The binder covered a patch of a Streptococcus DUF1398 domain-containing protein made up of a helix face, neighbouring strands and nearby loops, including the stretch leading to the C terminus. The structures and binding outcomes described here were all predicted by a computer model, and none was measured.

Target sequence: MFTLENINRGHEQFTGPDFPKLIAYFKELGMVENRVNIQSGLVTYRSTTGQLLEKTGYQVTGLVADKVNRDQFLASLRHHQAGQTDFPTFCQETAEAGIYQWVIDLEAMTCSYVDKTGEPVFVEIIPSVDK

Starting minibinder, 86 residues: SAEARIRRVMRRLRRAVAEAKATEDKDKIVRIYREINYLQMDAQEILVDDKALLREVLKEFRAAFEYLGRRLGPEGLFKIKFLGGQ

The predicted pose of the binder on its target:
């Protein structure tokens, strides 16, 4: 059940606006953490039993900005949540705002957007959903 | 002061929840949800150096989000348009 094939099926089925459903699906697979590093392109998934799965995701074409621009990040997030940008464009905009990684903690039900120093710039609370 | 600023944020949170309780308009509840998300971001900045208080404050934010999520149901939560990684 905890396989890249099943994880990728989740991404295909639950795009963008369906994020809480995607997270509920990932919990059913036994996932506890998903990390997305747009500077390196590394995407990792960790299970309740300690399994670690990795894949190559989107890597930005420049360096992640050293200085965080919180207003720019929020504007980019809103624009992407409205369906106005694709994932590569969102990654480029977040990198320009100083974000290099986000971490989904499926036990805490949060998504933390972190800068190059590892400091959280924004923590989004993910509500539980009924199936 | 940080105390005064956080008290103002928490008053706004409680007002926003009360507004959500007073309406059946799911589009309005979606907008209130987004406003509360920005309030929690302000709280996180205000309390960057007080993790114990931040933890307590974020419990109230989670309760608010869980309440609004129940009001919206799965289809209403779809309208929040959360962003996750691929």
């Amino acid at each position: 059940m905890f396989t890249l094939e099943n994880i990728n099926r989740g991404h295909e089925q639950f795009t963008g606006p369906d994020f809480p459903k995607l997270i509920a699906y990932f919990k059913e697979l036994g996932m506890v953490e998903n990390r997305v590093n747009i500077q390196s392109g590394l995407v990792t998934y960790r299970s309740t039993t300690g399994q670690l799965l990795e894949k190559t995701g989107y890597q930005v074409t420049g360096l992640v900005a050293d200085k965080v621009n919180r207003d720019q990040f929020l504007a980019s997030l809103r624009h992407h949540q409205a369906g106005q940008t694709d994932f590569p464009t969102f990654c480029q905009e977040t990198a320009e705002a100083g974000i290099y990684q986000w971490v989904i903690d499926l036990e805490a039900m949060t998504c933390s957007y972190v800068d190059k120093t590892g400091e959280p710039v924004f923590v989004e609370i993910i509500p539980s959903v009924d199936k | 002061s940080a105390e005064a600023r956080i008290r103002r944020v928490m008053r706004r949170l409680r007002r926003a929840v009360a507004e959500a309780k007073a309406t059946e308009d799911k589009d309005k509840i979606v907008r209130i949800y987004r406003e509360i998300n920005y309030l929690q971001m302000d709280a996180q900045e205000i309390l960057v150096d007080d993790k114990a208080l931040l933890r307590e404050v974020l419990k109230e934010f989670r309760a608010a989000f869980e309440y609004l999520g129940r009001r919206l149901g799965p289809e209403g939560l779809f309208k929040i348009k959360f962003l996750g990684g691929q």

At the start, the binder's second helix set Y38 against target R78 and M41 against target L74 and F122. From its third helix, R62 and E66 hydrogen-bonded to the target backbone. Its C-terminal loop placed F82 among target F19, P20 and P127, and L83 on target F90. Each candidate was built on the current lead, meaning the best design up to that point, and compared with it.

M41I with L83S left the binder's predicted hold on the target about as it was. I41 kept target F122 but lost L74, while S83 exchanged packing on target F90 for hydrogen bonds to Y113 and E124. The polar gains may have offset the nonpolar losses, and the starting design remained the current lead.

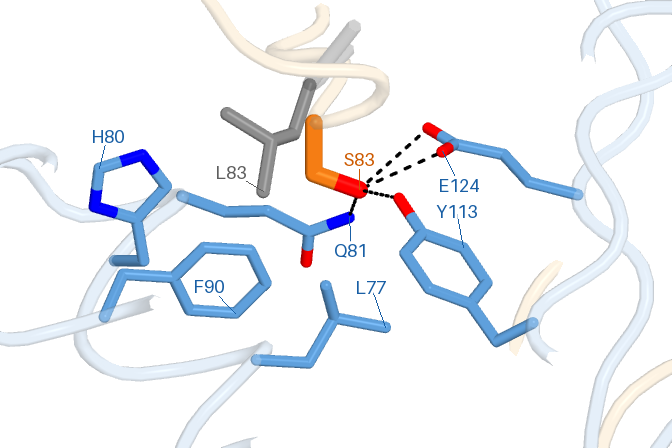
L83S beside target F90, Y113 and E124, with the old side chain gray, the new one orange and target residues blue. In every panel, a dashed line is a polar contact in that particular model; the description keeps to bonds found in a majority of the models.

Engineered into the current lead, K81P roughly preserved predicted binding. Proline touched target Q81, as lysine had, and also reached target L77. The binder shifted, however, parting its M41 from target L74 and its L83 from target F90.

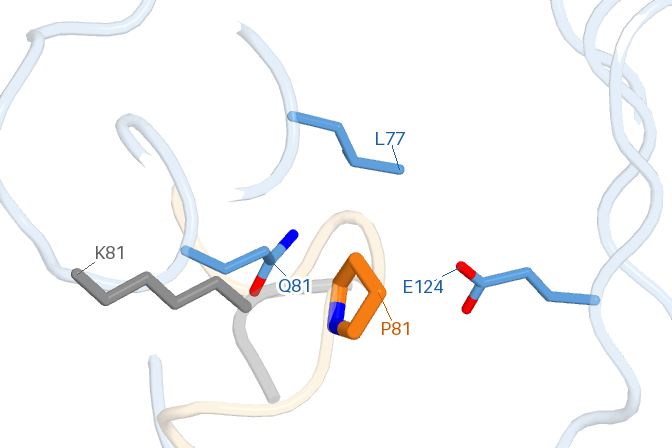
K81P near target L77 and Q81, with the old binder laid onto the new pose.

With L83M and Q86T, the modelled hold was essentially unchanged. L83 had rested on target F90, and Q86 had lain against target F87 while its backbone bonded to target H11 and Y45. The candidate could not be placed reliably, so its new contacts were unknown.

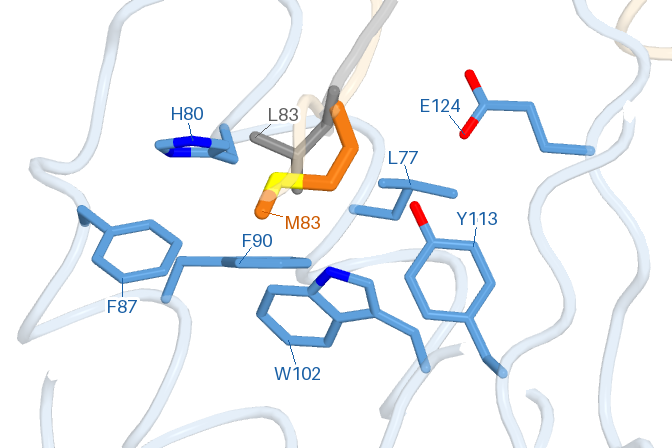
L83M among target L77, F90, W102 and Y113.

Next came F82W with G85Y, which tended to leave predicted binding alone. Both added bulk, one where phenylalanine had met target F19, P20 and P127, the other where glycine had hardly reached the target. The structure was too uncertain to show where the larger rings went.

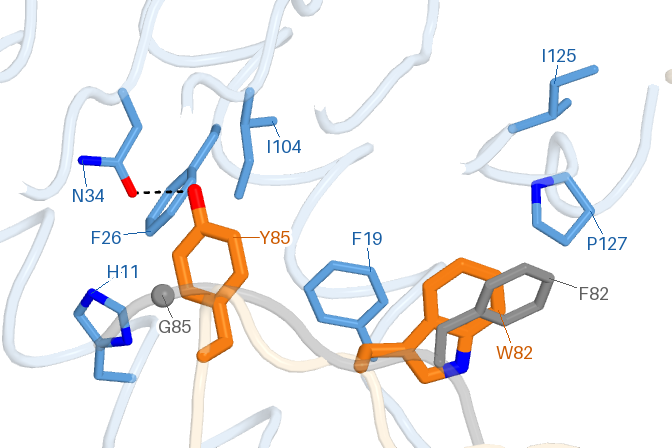
F82W and G85Y with target H11, F19, I125 and P127.

For G85S, computed binding held about level. Where glycine had made little contact, serine bonded to the backbone of target G16 and leaned on G16 and F19. Binder V48 and L83 also gained contacts, but M41 lost target L74, and the change was not kept.

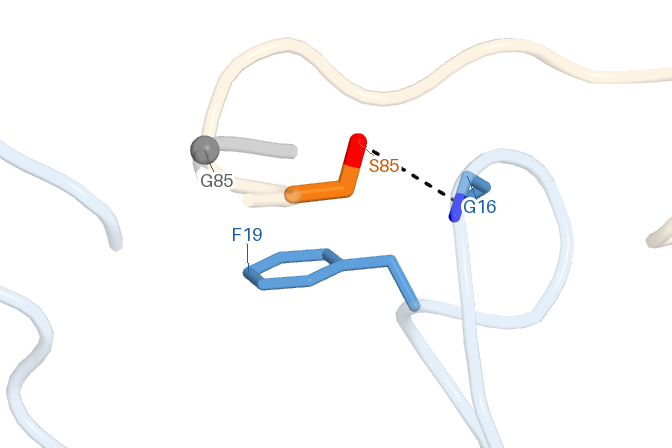
G85S beside target G16 and F19, with the old binder overlaid on the new pose.

With E45Q and F78A, the predicted association improved greatly, and this candidate became the current lead. E45 had only grazed target R70, whereas Q45 hydrogen-bonded to target D71 and lay against L74. A78 kept target P17 but gave up D18, and binder L77 gained target P127. Replacing a negative charge with a hydrogen-bond donor near an aspartate plausibly helped, although neither change was tested alone.

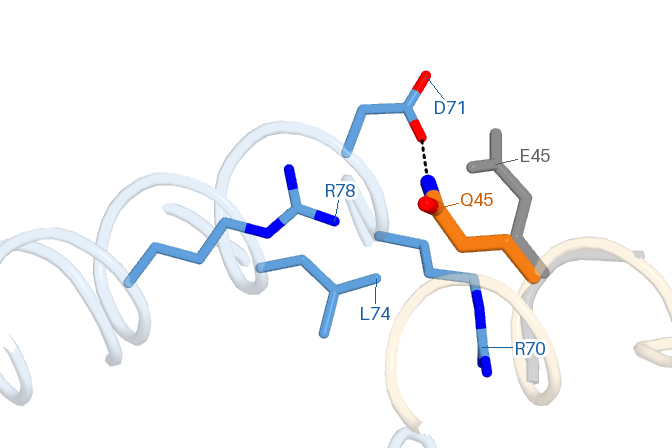
E45Q with target R70, D71, L74 and R78, the old binder superimposed on the new pose.

L83A left the computed hold much as it was in the current lead. Leucine had by now settled among target L77, H80, F90 and Y113, of which alanine reached only F90, and binder A78 lost target P17. This suggested that the leucine's bulk contributed little overall.

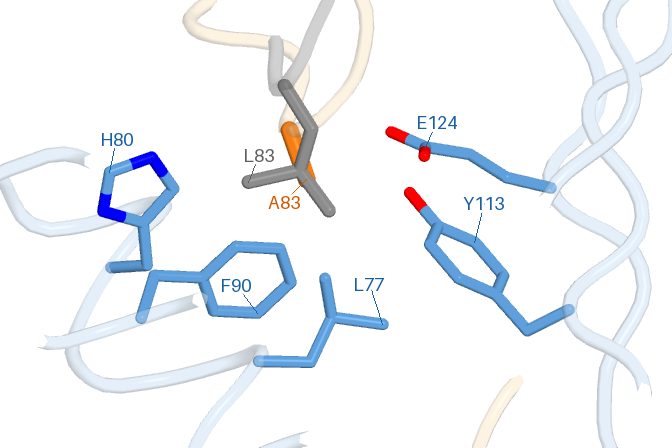
L83A facing target L77, H80, F90 and Y113.

Built into the current lead, V48I loosened predicted binding. Valine and isoleucine both rested on target R70 from the loop after the binder's second helix, so the contacts did not explain the cost of the extra carbon.

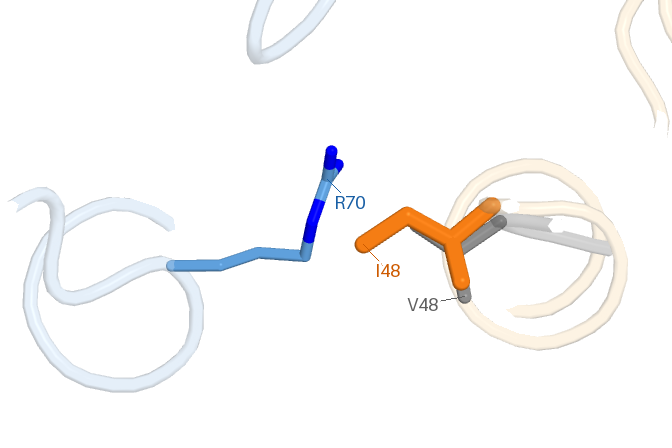
V48I next to target R70.

With R62F and G84V, the modelled hold loosened sharply. R62 had bonded to the backbone of target A108, M109 and I126, which a phenyl ring cannot do, while G84 had only brushed target F19. No dependable pose emerged. Lost hydrogen bonds were a likely cause, though valine might also have constrained the binder's loop.

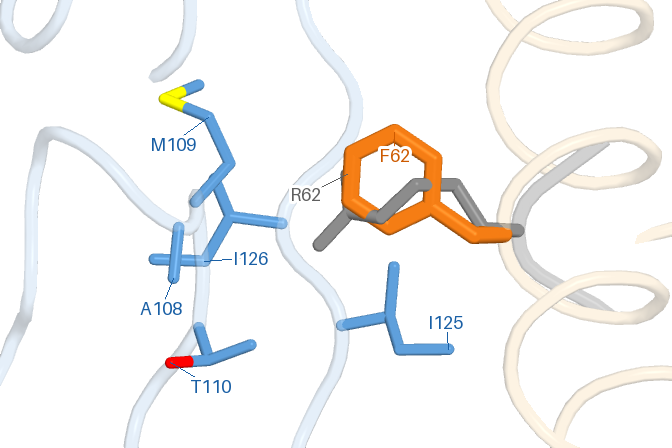
R62F beside target A108, M109, I125 and I126.

K81H followed, and tended to leave predicted binding where it was. Histidine retained the lysine's contacts with target H80 and Q81 and added a hydrogen bond to H80. That bond brought no evident advantage, perhaps because water could satisfy the same groups, and lysine stayed.

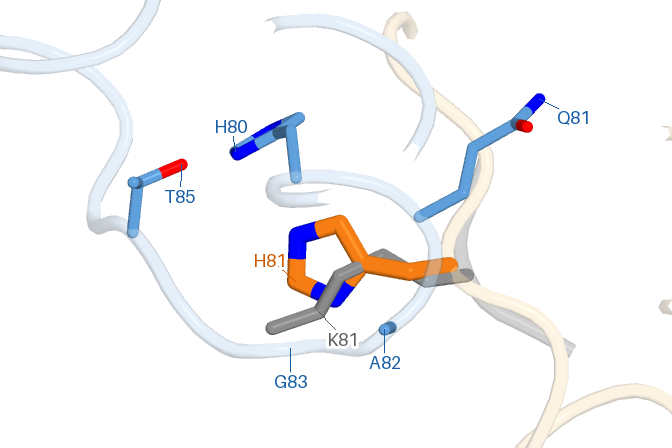
K81H alongside target H80, Q81 and G83.

In the case of D42W, computed binding worsened. The aspartate, on the binder's second helix, had formed a salt bridge with target R78. Tryptophan found no lasting partner, and binder R62 lost its packing against target M109. The charge pair therefore appeared to be worth keeping.

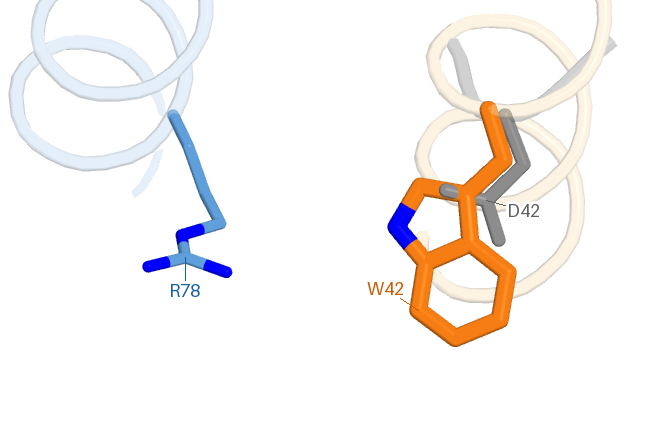
D42W opposite target R78.

With Q44K and L83F, the predicted association deteriorated severely. Q44 had lain against target F122 and hydrogen-bonded to R70 and the V123 backbone, and L83 had occupied the site by target F90 and Y113. The new arrangement could not be modelled with confidence. Lysine may have been a poor substitute for the amide, or phenylalanine too bulky, but the two effects could not be separated.

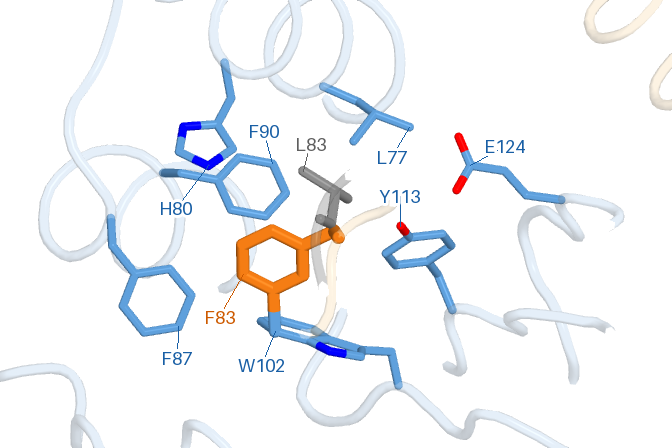
L83F among target H80, F90, W102 and Y113.

Q45Y with L83K left the expected hold far looser than that of the current lead. Binder Y45 still bonded to target D71 but no longer touched L74. K83 lay among target F90, W102 and Y113, and binder L77 lost target P127. Partly burying a charge could have been costly, as could fitting a ring in place of the glutamine.

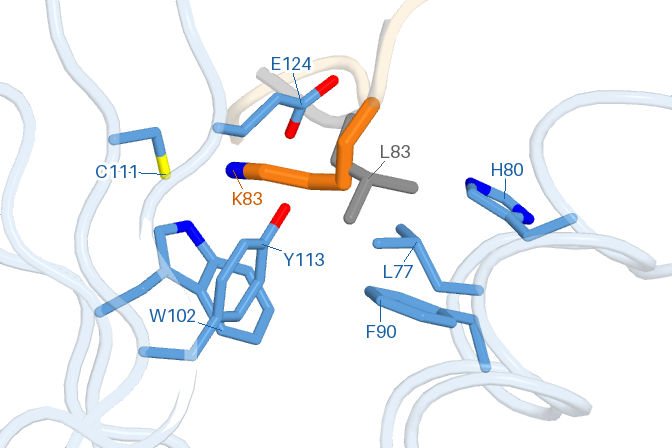
L83K with target F90, W102, Y113 and E124.

Introduced together, N37M and L83S tightened predicted binding, and both were carried forward. Methionine lay against target Q81, which the shorter asparagine had scarcely reached. Serine gave up target L77 and H80, kept F90, and bonded to Y113 and, through its own backbone, to E124. The backbone of binder G84 also bonded to target Y113, and binder Q40 moved from target F122 to I125. The gain could have come from either change or from both.

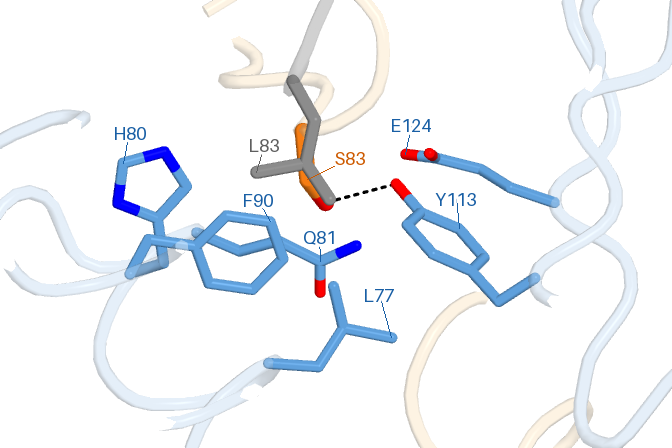
L83S near target Q81, F90, Y113 and E124.

With Y38T and K81L, the computed hold loosened greatly. Threonine lost the tyrosine's contact with target R78, while leucine packed against target F19 and E124 instead of H80, Q81 and G83, with a backbone bond to Q81. The binder shifted, pulling M37 off target Q81 and M41 off target L77 and R78. That displacement from the target helix may have accounted for the loss.

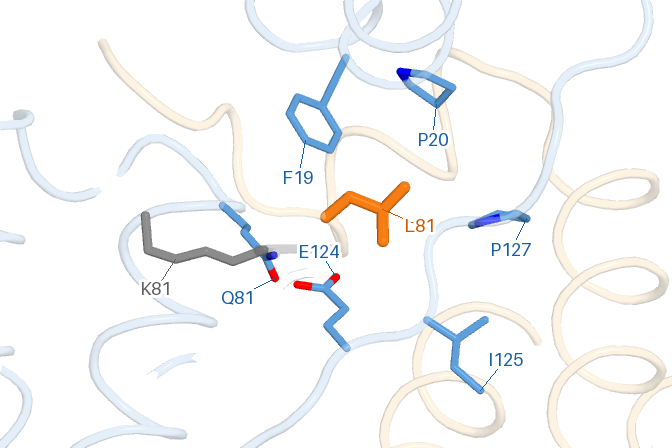
K81L with target F19, Q81 and E124, the old binder laid over the new pose.

Then came R62V, which made predicted binding much worse. Valine still touched target I125 but could not replace the arginine's hydrogen bonds to the backbone of target A108, M109 and I126. Binder E66 also lost its bond to the target S128 backbone. As a lone change, it supported the idea that this position needed a long hydrogen-bond donor.

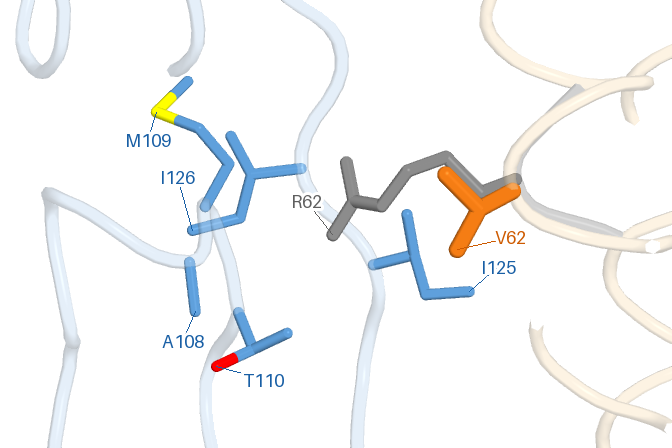
R62V facing target A108, M109, I125 and I126.

For M41I alone, modelled binding improved, giving a new current lead. Isoleucine met the same target residues as methionine: L74, L77, R78 and F122. Elsewhere, binder Q45 gained a hydrogen bond to target R78, binder G84 a backbone bond to target E124, and binder P74 a contact with target K21. The stiffer, branched side chain may have seated the helix better. Its earlier pairing with L83S had been neutral, so the benefit seemed to depend on the surrounding sequence.

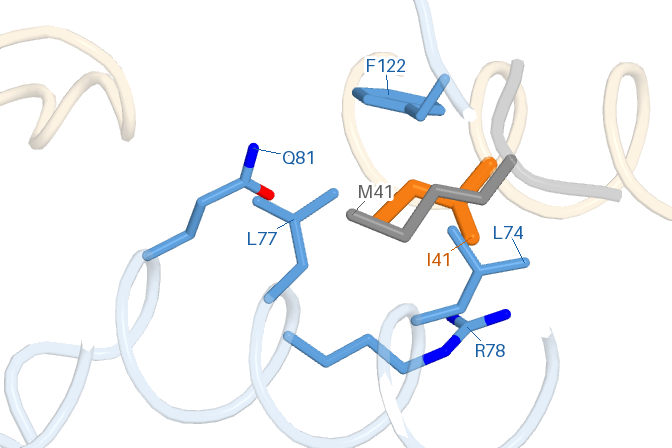
M41I among target L74, L77, R78 and F122.

With Y38N, the predicted association improved, and the change was kept. Tyrosine had rested on target R78, whereas asparagine only skimmed it, so the contacts offered no direct explanation. A smaller neighbour might have left that arginine freer to pair with binder D42 and Q45. Threonine was also small, but had been tried only alongside K81L.

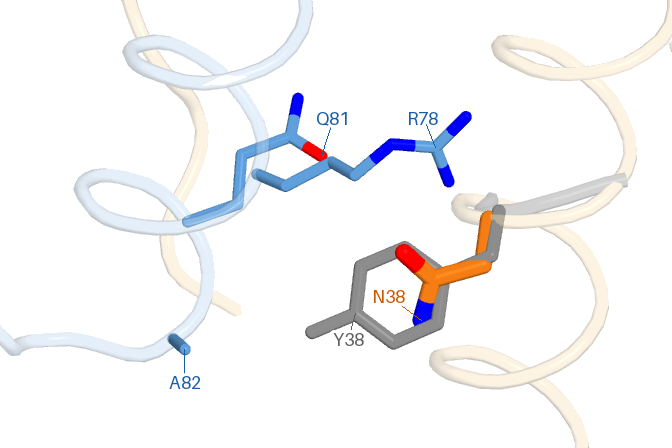
Y38N near target R78, Q81 and A82.

F82H with G85Q left the modelled hold looser than that of the current lead. Histidine kept target F19 and P127 but lost P20 and E124. Q85 bonded to the target G16 backbone and leaned on G16 and F19, while binder E66 lost a hydrogen bond to target S128. Serine at position 85 had made similar contacts without harm, which pointed tentatively to the smaller, more polar ring at 82.

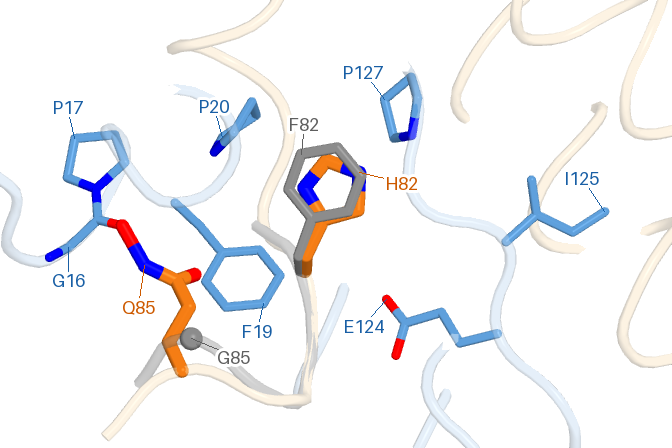
F82H and G85Q with target G16, F19, P20 and P127.

The best design overall carried N37M, Y38N, M41I, E45Q, F78A and L83S. It was predicted to bind far better than the start, and its interface was modelled with confidence.

Final sequence: SAEARIRRVMRRLRRAVAEAKATEDKDKIVRIYREIMNLQIDAQQILVDDKALLREVLKEFRAAFEYLGRRLGPEGLAKIKFSGGQ

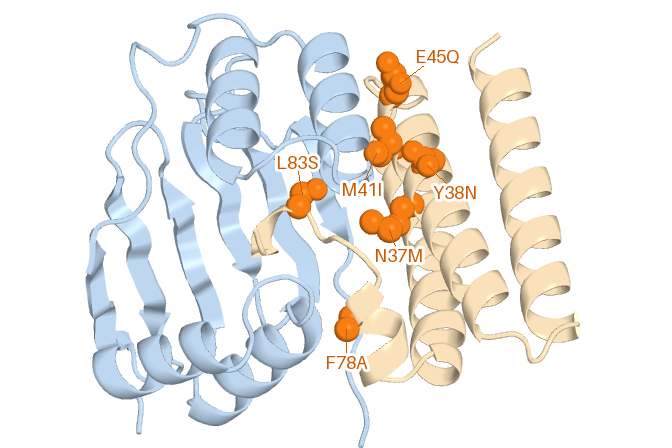
The whole final complex, with the target pale blue, the binder pale orange and side chains that differ from the start as orange spheres.

On the binder's second helix, the predictions favored a branched hydrophobic residue at 41 against target L74, L77 and F122, an acid at 42 for target R78, and asparagine over tyrosine at 38. The best design also had glutamine at 44 for the target V123 backbone, glutamine at 45 for target D71 and R78, and methionine at 37, although these positions were varied only in paired changes. On the third helix, the predictions favored arginine at 62 to reach the target backbone. In the binder's final loop they leaned toward phenylalanine at 82 and accepted a small residue at 83.

The changes to avoid, by the same predictions, were hydrophobic replacements for binder R62, tryptophan at 42 and isoleucine at 48. Pairs that put lysine or phenylalanine at 83, or drew the binder's second helix away from target L77, R78 and Q81, were also strongly disfavored.